The target is a LytTR family transcriptional regulator DNA-binding domain-containing protein from a Chloroflexota bacterium.

Target sequence: MKLDKFVVKPEPGKGVFLDLREIYYIEAEGDDCLFRTARKRRYRHIEPLNEVEARLPSPPFFRIHRSYIVNLNRARELRARGERDSEIKLDPPVNKVLPVSRTAYTELRKLLGI

Starting minibinder: SAEFYSEEFLELYREQLQALEDRKAKGPVTLKDFAEIMAPLTEFDDEQSLRNGYEDWKKGVFEEVLQ

In silico complex, binder last:
Amino acid sequence: MKLDKFVVKPEPGKGVFLDLREIYYIEAEGDDCLFRTARKRRYRHIEPLNEVEARLPSPPFFRIHRSYIVNLNRARELRARGERDSEIKLDPPVNKVLPVSRTAYTELRKLLGI
Amino acid sequence: SAEFYSEEFLELYREQLQALEDRKAKGPVTLKDFAEIMAPLTEFDDEQSLRNGYEDWKKGVFEEVLQ
């Protein structure tokens, strides 16, 4: 049994244990962030994205944008559209397309050896 | 691959894929039909994600997750 989990805290004093494998992406929302899994669109967490980034294993979690961290194990496609328009598409059943910053795209390609 | 999902999730995933196939046997599966059938498994974040999922389902991408 794998015990690799992240404790999401929607409010002080409450924790929800998420298996890291369930997390598709994490989105910044003010001083909080929102965790997306397949079944639930949003788990609210009271920490900002920078703090969450520091506590997640990297890889497979990667900061792709000022507003997003992605789980690369849930990534399906990485695409560039022109010089500034990079995107990452996530696996079923989420199927989300997220923007990738220019800096992150360069770093991500280096990480993946492409 | 299936190893990245819980057994409970995979059971639900397979059930909804079967429901899609059963519906397809009775006639065309619209985007709205797809969304309604998939709702027990997930609610898509936005219209783009729903359309991406629908196209991916038609291409057999959802089955690839089971391998």

Every structure and binding outcome here is computed, with no laboratory measurement behind it.

## Leu41 and Asp45

Binder Leu41 rests against target Pro93, while binder Asp45 hydrogen-bonds to target Tyr25 and forms salt bridges with Arg36 and Arg41. Does swapping leucine 41 to tryptophan and aspartate 45 to tyrosine improve or worsen binding?

It worsens predicted binding. Trp41 makes a backbone hydrogen bond to target Lys40, but Tyr45 finds no lasting partner. The arginines probably need a negative charge nearby.

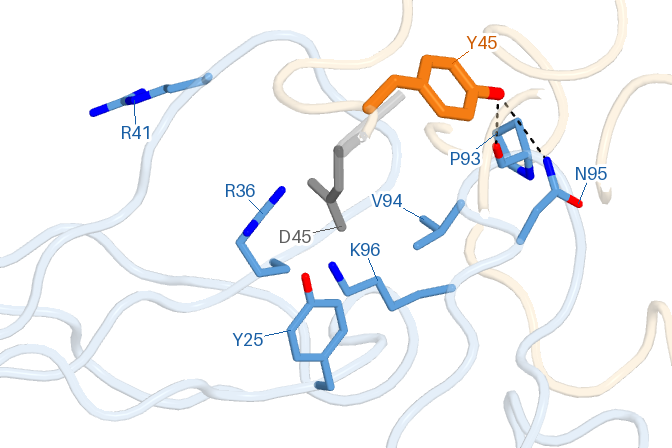
Aspartate 45 to tyrosine, old side chain gray and new orange, with target residues including Tyr25, Arg36 and Arg41 in blue. Here and below, any dashes link polar atoms that lie close in one sampled model; the description keeps to bonds found in a majority of the models.

## Tyr5, Glu43 and Asp45

Binder Tyr5 hydrogen-bonds to target Tyr24, Arg74 and Pro92; the binder's Glu43 backbone and Asp45 hold target Arg36. Do tyrosine 5 to glutamate, glutamate 43 to tyrosine and aspartate 45 to glutamine weaken binding?

Yes, predicted binding falls sharply, and the binder cannot be placed reliably. Losing Tyr5's ring and Asp45's charge may both matter.

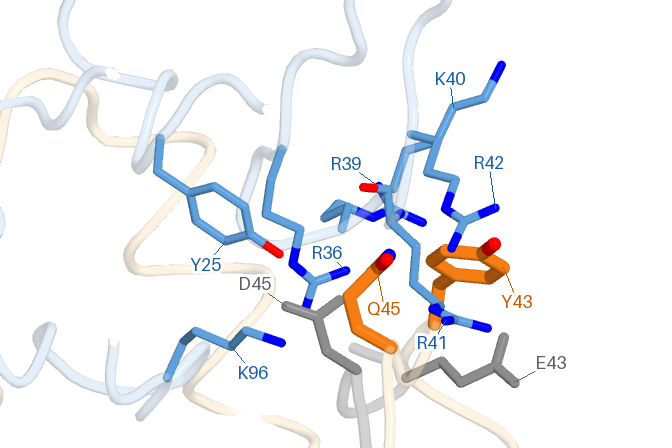
Aspartate 45 to glutamine and glutamate 43 to tyrosine, overlaid on the parent's pose near target Arg36 and Arg41.

## Phe4, Tyr5 and Val61

Binder Phe4 and Tyr5 lean on target Arg74, and binder Val61 on target Arg76 and Pro92. With phenylalanine 4 to asparagine, tyrosine 5 to asparagine and valine 61 to proline, which way would binding move?

Far downward, the prediction says, leaving no trustworthy arrangement. Aromatic packing is removed, and proline may disrupt the fourth helix.

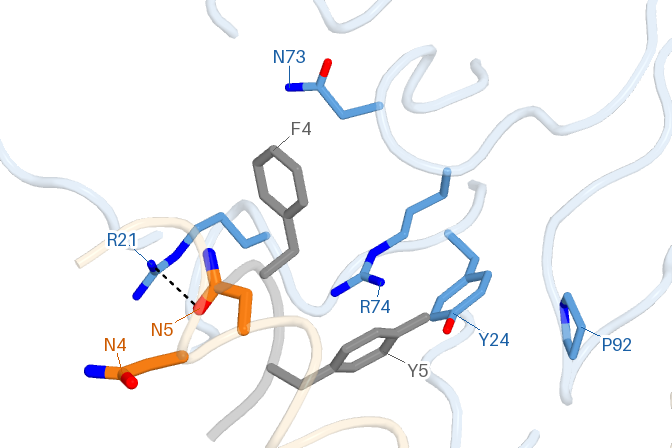
Phenylalanine 4 and tyrosine 5 to asparagine, near target Arg21, Tyr24 and Arg74.

## Ala39 and Gln48

Binder Ala39 has no stable contact, and Gln48 only grazes target Val97. True or false: alanine 39 to lysine with glutamine 48 to glutamate makes a weaker binder?

False: it is predicted to be stronger, and becomes the parent sequence for the next step. Neither residue gains a contact, so the contacts leave this unexplained.

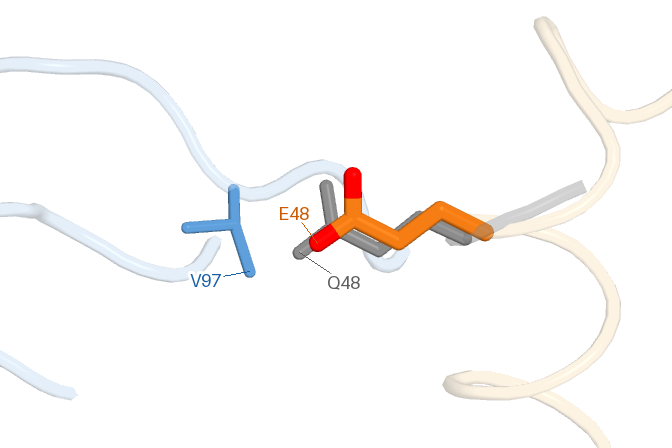
Glutamine 48 to glutamate, beside target Val97.

## Asp56 and Glu64

Binder Asp56 pairs with target Lys89 and Asn95, and binder Glu64 with target Arg76. What happens after aspartate 56 to glutamate and glutamate 64 to asparagine?

Modelled binding decreases greatly. Glu56 keeps its partners and reaches Arg76, but Asn64 disengages, and other binder contacts with target Asn95 and Pro92 disappear. The relocated salt bridge may pull this patch out of alignment.

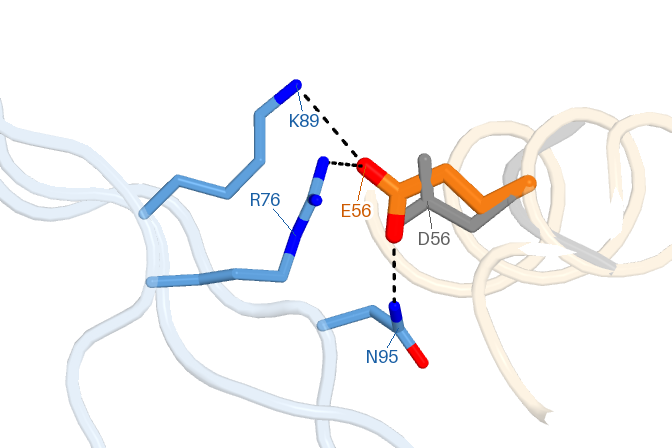
Aspartate 56 to glutamate, with target Arg76, Lys89 and Asn95.

## Phe4 and Glu43

Binder Phe4 and Glu43 use their backbones to bond with target Arg74 and Arg36, respectively. Do phenylalanine 4 to proline and glutamate 43 to aspartate help or hurt?

Neither; the prediction looks neutral, and the parent sequence stays. Pro4's backbone bonds to target Arg21 instead, while Asp43 keeps Arg36. Backbone contacts plausibly tolerate different side chains.

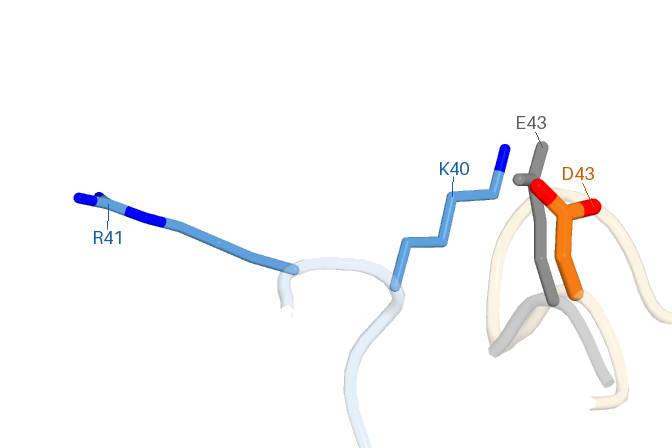
Glutamate 43 to aspartate, near target Lys40 and Arg41.

## Ser6 and Phe44

Binder Ser6 brushes target Arg21, and binder Phe44 lies against target Val94 and Asn95. Do serine 6 to glutamate and phenylalanine 44 to histidine weaken binding?

Yes, severely in the prediction, with no dependable docking. Smaller, more polar histidine may pack poorly, though the swaps cannot be separated.

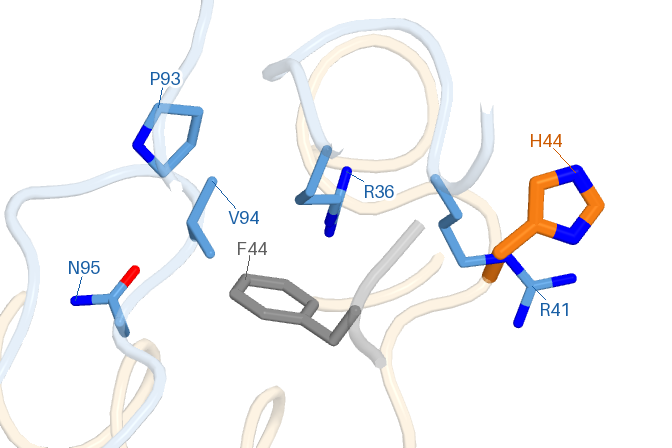
Phenylalanine 44 to histidine, overlaid on the parent's pose near target Val94 and Asn95.

## Phe4 and Leu41

Binder Phe4 touches target Asn73 and Arg74, and binder Leu41 meets target Pro93. If the parent sequence acquires phenylalanine 4 to glycine and leucine 41 to tyrosine, where does binding go?

Upward, as modelled, and both swaps carry forward. Gly4 retains the backbone bond to Arg74, while Tyr41 skims target Ala38 and Arg39. The benefit may be indirect: binder Ser6 now bonds to target Glu22, and binder Tyr13 reaches target Pro93.

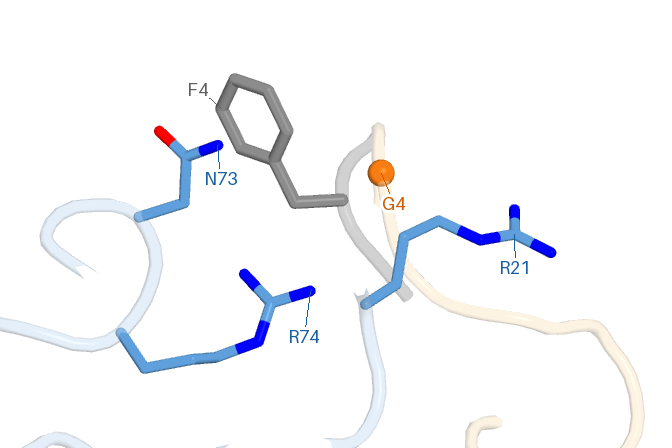
Phenylalanine 4 to glycine, with target Arg21, Asn73 and Arg74.

## Tyr13 and Glu43

Binder Tyr13 covers target Pro92 and Pro93, and binder Glu43 now has a salt bridge to target Arg41. Is it true that tyrosine 13 to leucine with glutamate 43 to aspartate weakens binding?

True: expected binding is far weaker, and the placement uncertain. Aspartate was tolerated earlier, so suspicion falls on losing the aromatic ring, a natural partner for proline.

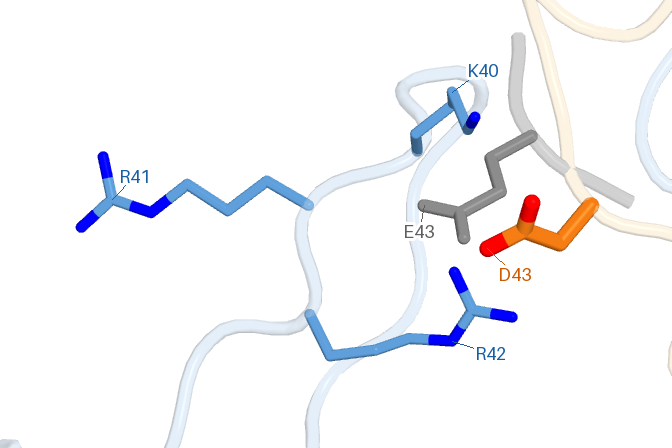
Glutamate 43 to aspartate, beside target Lys40, Arg41 and Arg42.

## Phe9, Glu43 and Phe62

Binder Phe9 and Phe62 both contact target Pro93, while binder Glu43 holds target Arg36 and Arg41. What follows from phenylalanine 9 to isoleucine, glutamate 43 to aspartate and phenylalanine 62 to tryptophan?

Predicted binding decreases steeply. Trp62 keeps the proline contacts, and Asp43 trades target Arg41 for Arg42. Ile9 touches target Glu22, Ala38 and Arg39 but leaves Pro93, perhaps the costly change.

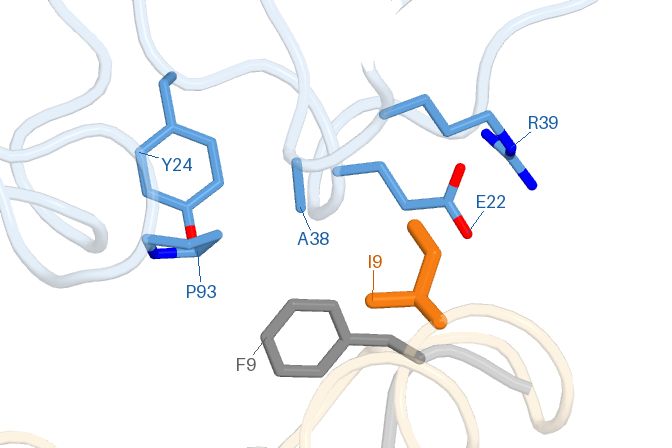
Phenylalanine 9 to isoleucine, among target Glu22, Ala38, Arg39 and Pro93.

## Ser6, Thr42 and Val61

In the binder, Ser6 bonds to target Glu22, Thr42 bonds to target Arg36 and Ala38, and Val61 sits against target Pro92. Do serine 6 to arginine, threonine 42 to glutamine and valine 61 to aspartate improve or worsen binding?

They worsen predicted binding greatly, and no convincing complex emerges. Longer side chains may spoil the hydrogen bonds, and aspartate suits nonpolar proline poorly.

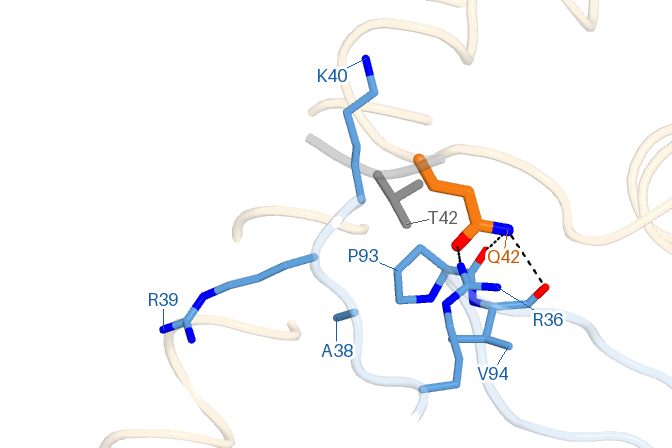
Threonine 42 to glutamine, near target Arg36, Ala38 and Pro93.

## Gly4 and Glu43

Binder Gly4 bonds to target Arg74, and binder Glu43 pairs with target Arg41. Do glycine 4 to phenylalanine and glutamate 43 to aspartate weaken binding?

Yes, by a wide computed margin. Phe4 regains target Asn73; Asp43 loses the salt bridge but contacts target Lys40 and Arg42. These changes do not readily explain so large a drop.

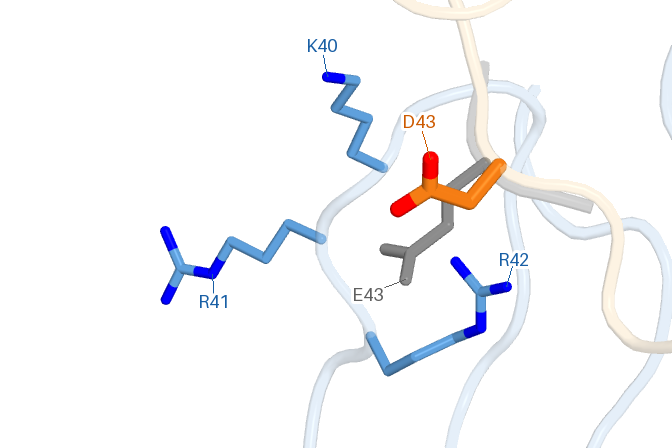
Glutamate 43 to aspartate, with target Lys40, Arg41 and Arg42.

## Met38 and Asp45

Binder Met38 just reaches target Pro93, while binder Asp45 engages target Tyr25, Arg36, Arg41 and Lys96. Which way would methionine 38 to isoleucine and aspartate 45 to isoleucine move binding?

Sharply downward in the prediction, with no settled fit. Isoleucine probably cannot replace an acid among these positive charges.

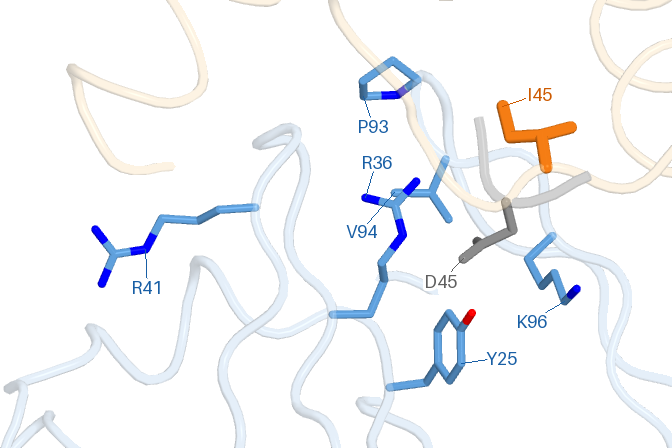
Aspartate 45 to isoleucine, among target Tyr25, Arg36, Arg41 and Lys96.

## Glu43, Gly53 and Phe62

In the binder, Glu43 pairs with target Arg41, Gly53 grazes target Asn95, and Phe62 covers target Pro92 and Pro93. True or false: glutamate 43 to aspartate, glycine 53 to alanine and phenylalanine 62 to tryptophan make a weaker binder?

False: predicted binding strengthens, and all three are kept. Ala53 nestles against Asn95, Trp62 holds the prolines, and Asp43 contacts target Arg36, Lys40 and Arg42. Alanine may fill a gap and steady its helix, though no swap is isolated here.

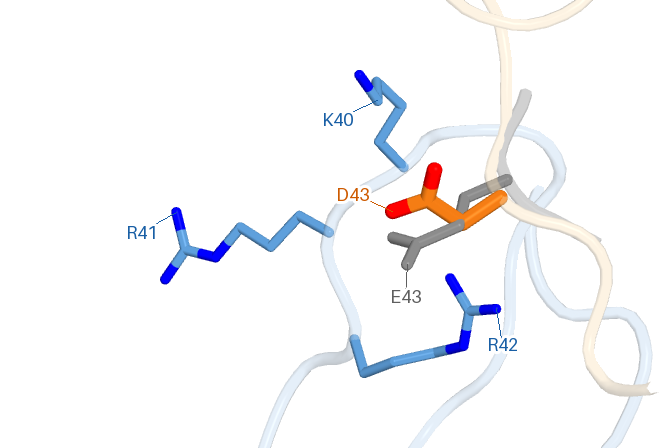
Glutamate 43 to aspartate, alongside target Lys40, Arg41 and Arg42.

## Pro40 and Asp43

Binder Pro40 brushes target Lys40, which binder Asp43 also contacts. What happens with proline 40 to glutamate and aspartate 43 to glutamate?

Modelled binding stays put, as does the parent sequence. Glu40 remains peripheral, and Glu43 keeps the backbone bonds to target Arg36 and Arg42, suggesting either acid serves here.

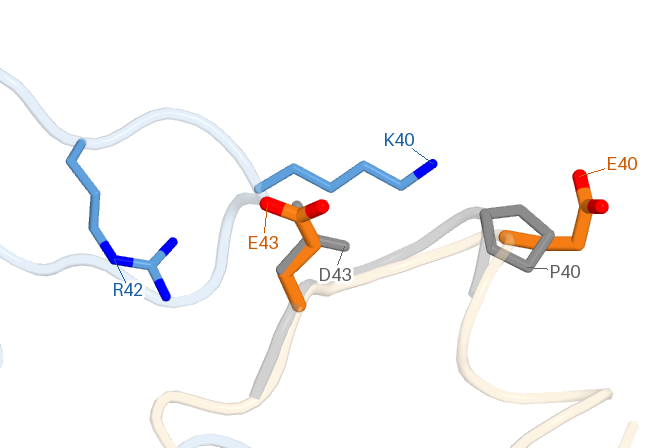
Aspartate 43 and proline 40 to glutamate, near target Lys40 and Arg42.

## Lys39 and Thr42

Binder Lys39 makes a backbone bond to target Lys40, and binder Thr42 bonds to target Arg36 and Ala38. Do lysine 39 to serine and threonine 42 to proline help or hurt?

They hurt predicted binding badly. Ser39 loses contact, and Pro42 merely rests against target Pro93. Proline has neither threonine's hydroxyl nor a backbone NH, which likely contributes.

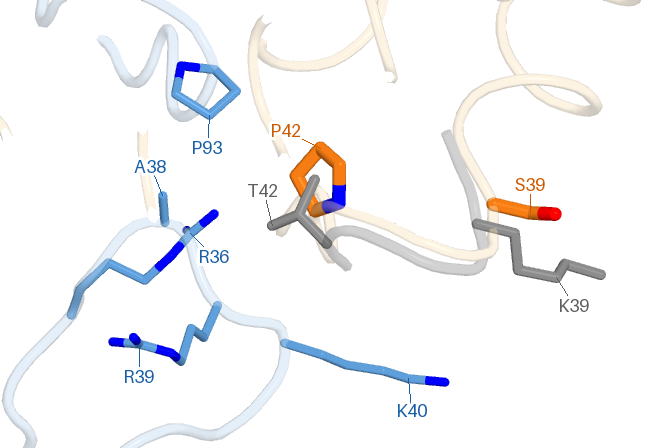
Threonine 42 to proline and lysine 39 to serine, near target Arg36, Ala38, Lys40 and Pro93.

## Tyr13, Trp62 and Glu64

Binder Tyr13 and Trp62 cover target Pro92 and Pro93, while binder Glu64 pairs with target Arg76. Do tyrosine 13 to leucine, tryptophan 62 to phenylalanine and glutamate 64 to lysine weaken binding?

Yes, predicted binding plunges, and the binder's position becomes unclear. Reduced aromatic cover and repulsion from Arg76 are both plausible causes.

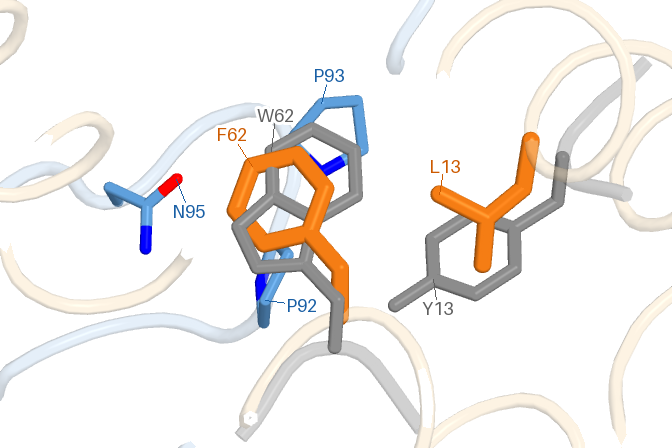
Tryptophan 62 to phenylalanine and tyrosine 13 to leucine, with target Pro92, Pro93 and Asn95.

## What the predictions favor

The best design carries Gly4, Lys39, Tyr41, Asp43, Glu48, Ala53 and Trp62, and is predicted to bind far better than the start.

Its sequence: SAEGYSEEFLELYREQLQALEDRKAKGPVTLKDFAEIMKPYTDFDDEESLRNAYEDWKKGVWEEVLQ

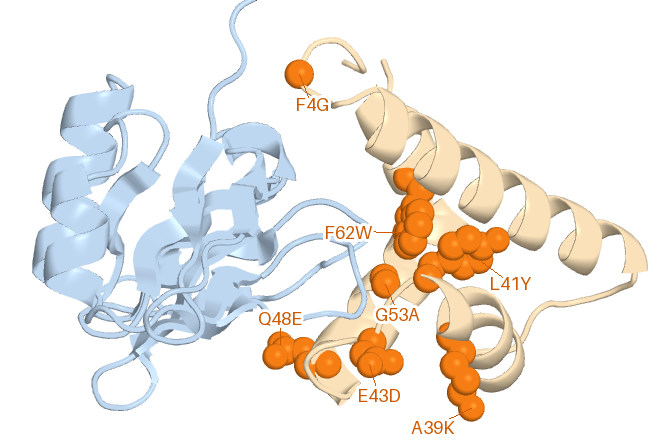
The final complex, target pale blue and binder pale orange, with changed side chains as orange spheres.

The predictions favor aromatic rings at binder positions 9, 13 and 62 around target Pro92 and Pro93, supported by the binder's nonpolar Val61 and Val65. They also favor binder acids facing the target's positive charges: Asp45 at Arg36 and Arg42, Asp46 at Lys96, Asp56 at Lys89 and Glu64 at Arg76.

Elsewhere on the binder, Thr42 supplies hydrogen bonds and small Ala53 fits against target Asn95. Positions 4 and 43 work largely through their backbones, with side-chain preferences that seem to depend on context. Although swaps always come in groups, the pattern argues against removing the charge at 45 or 64, stripping rings from the proline patch, or replacing Thr42.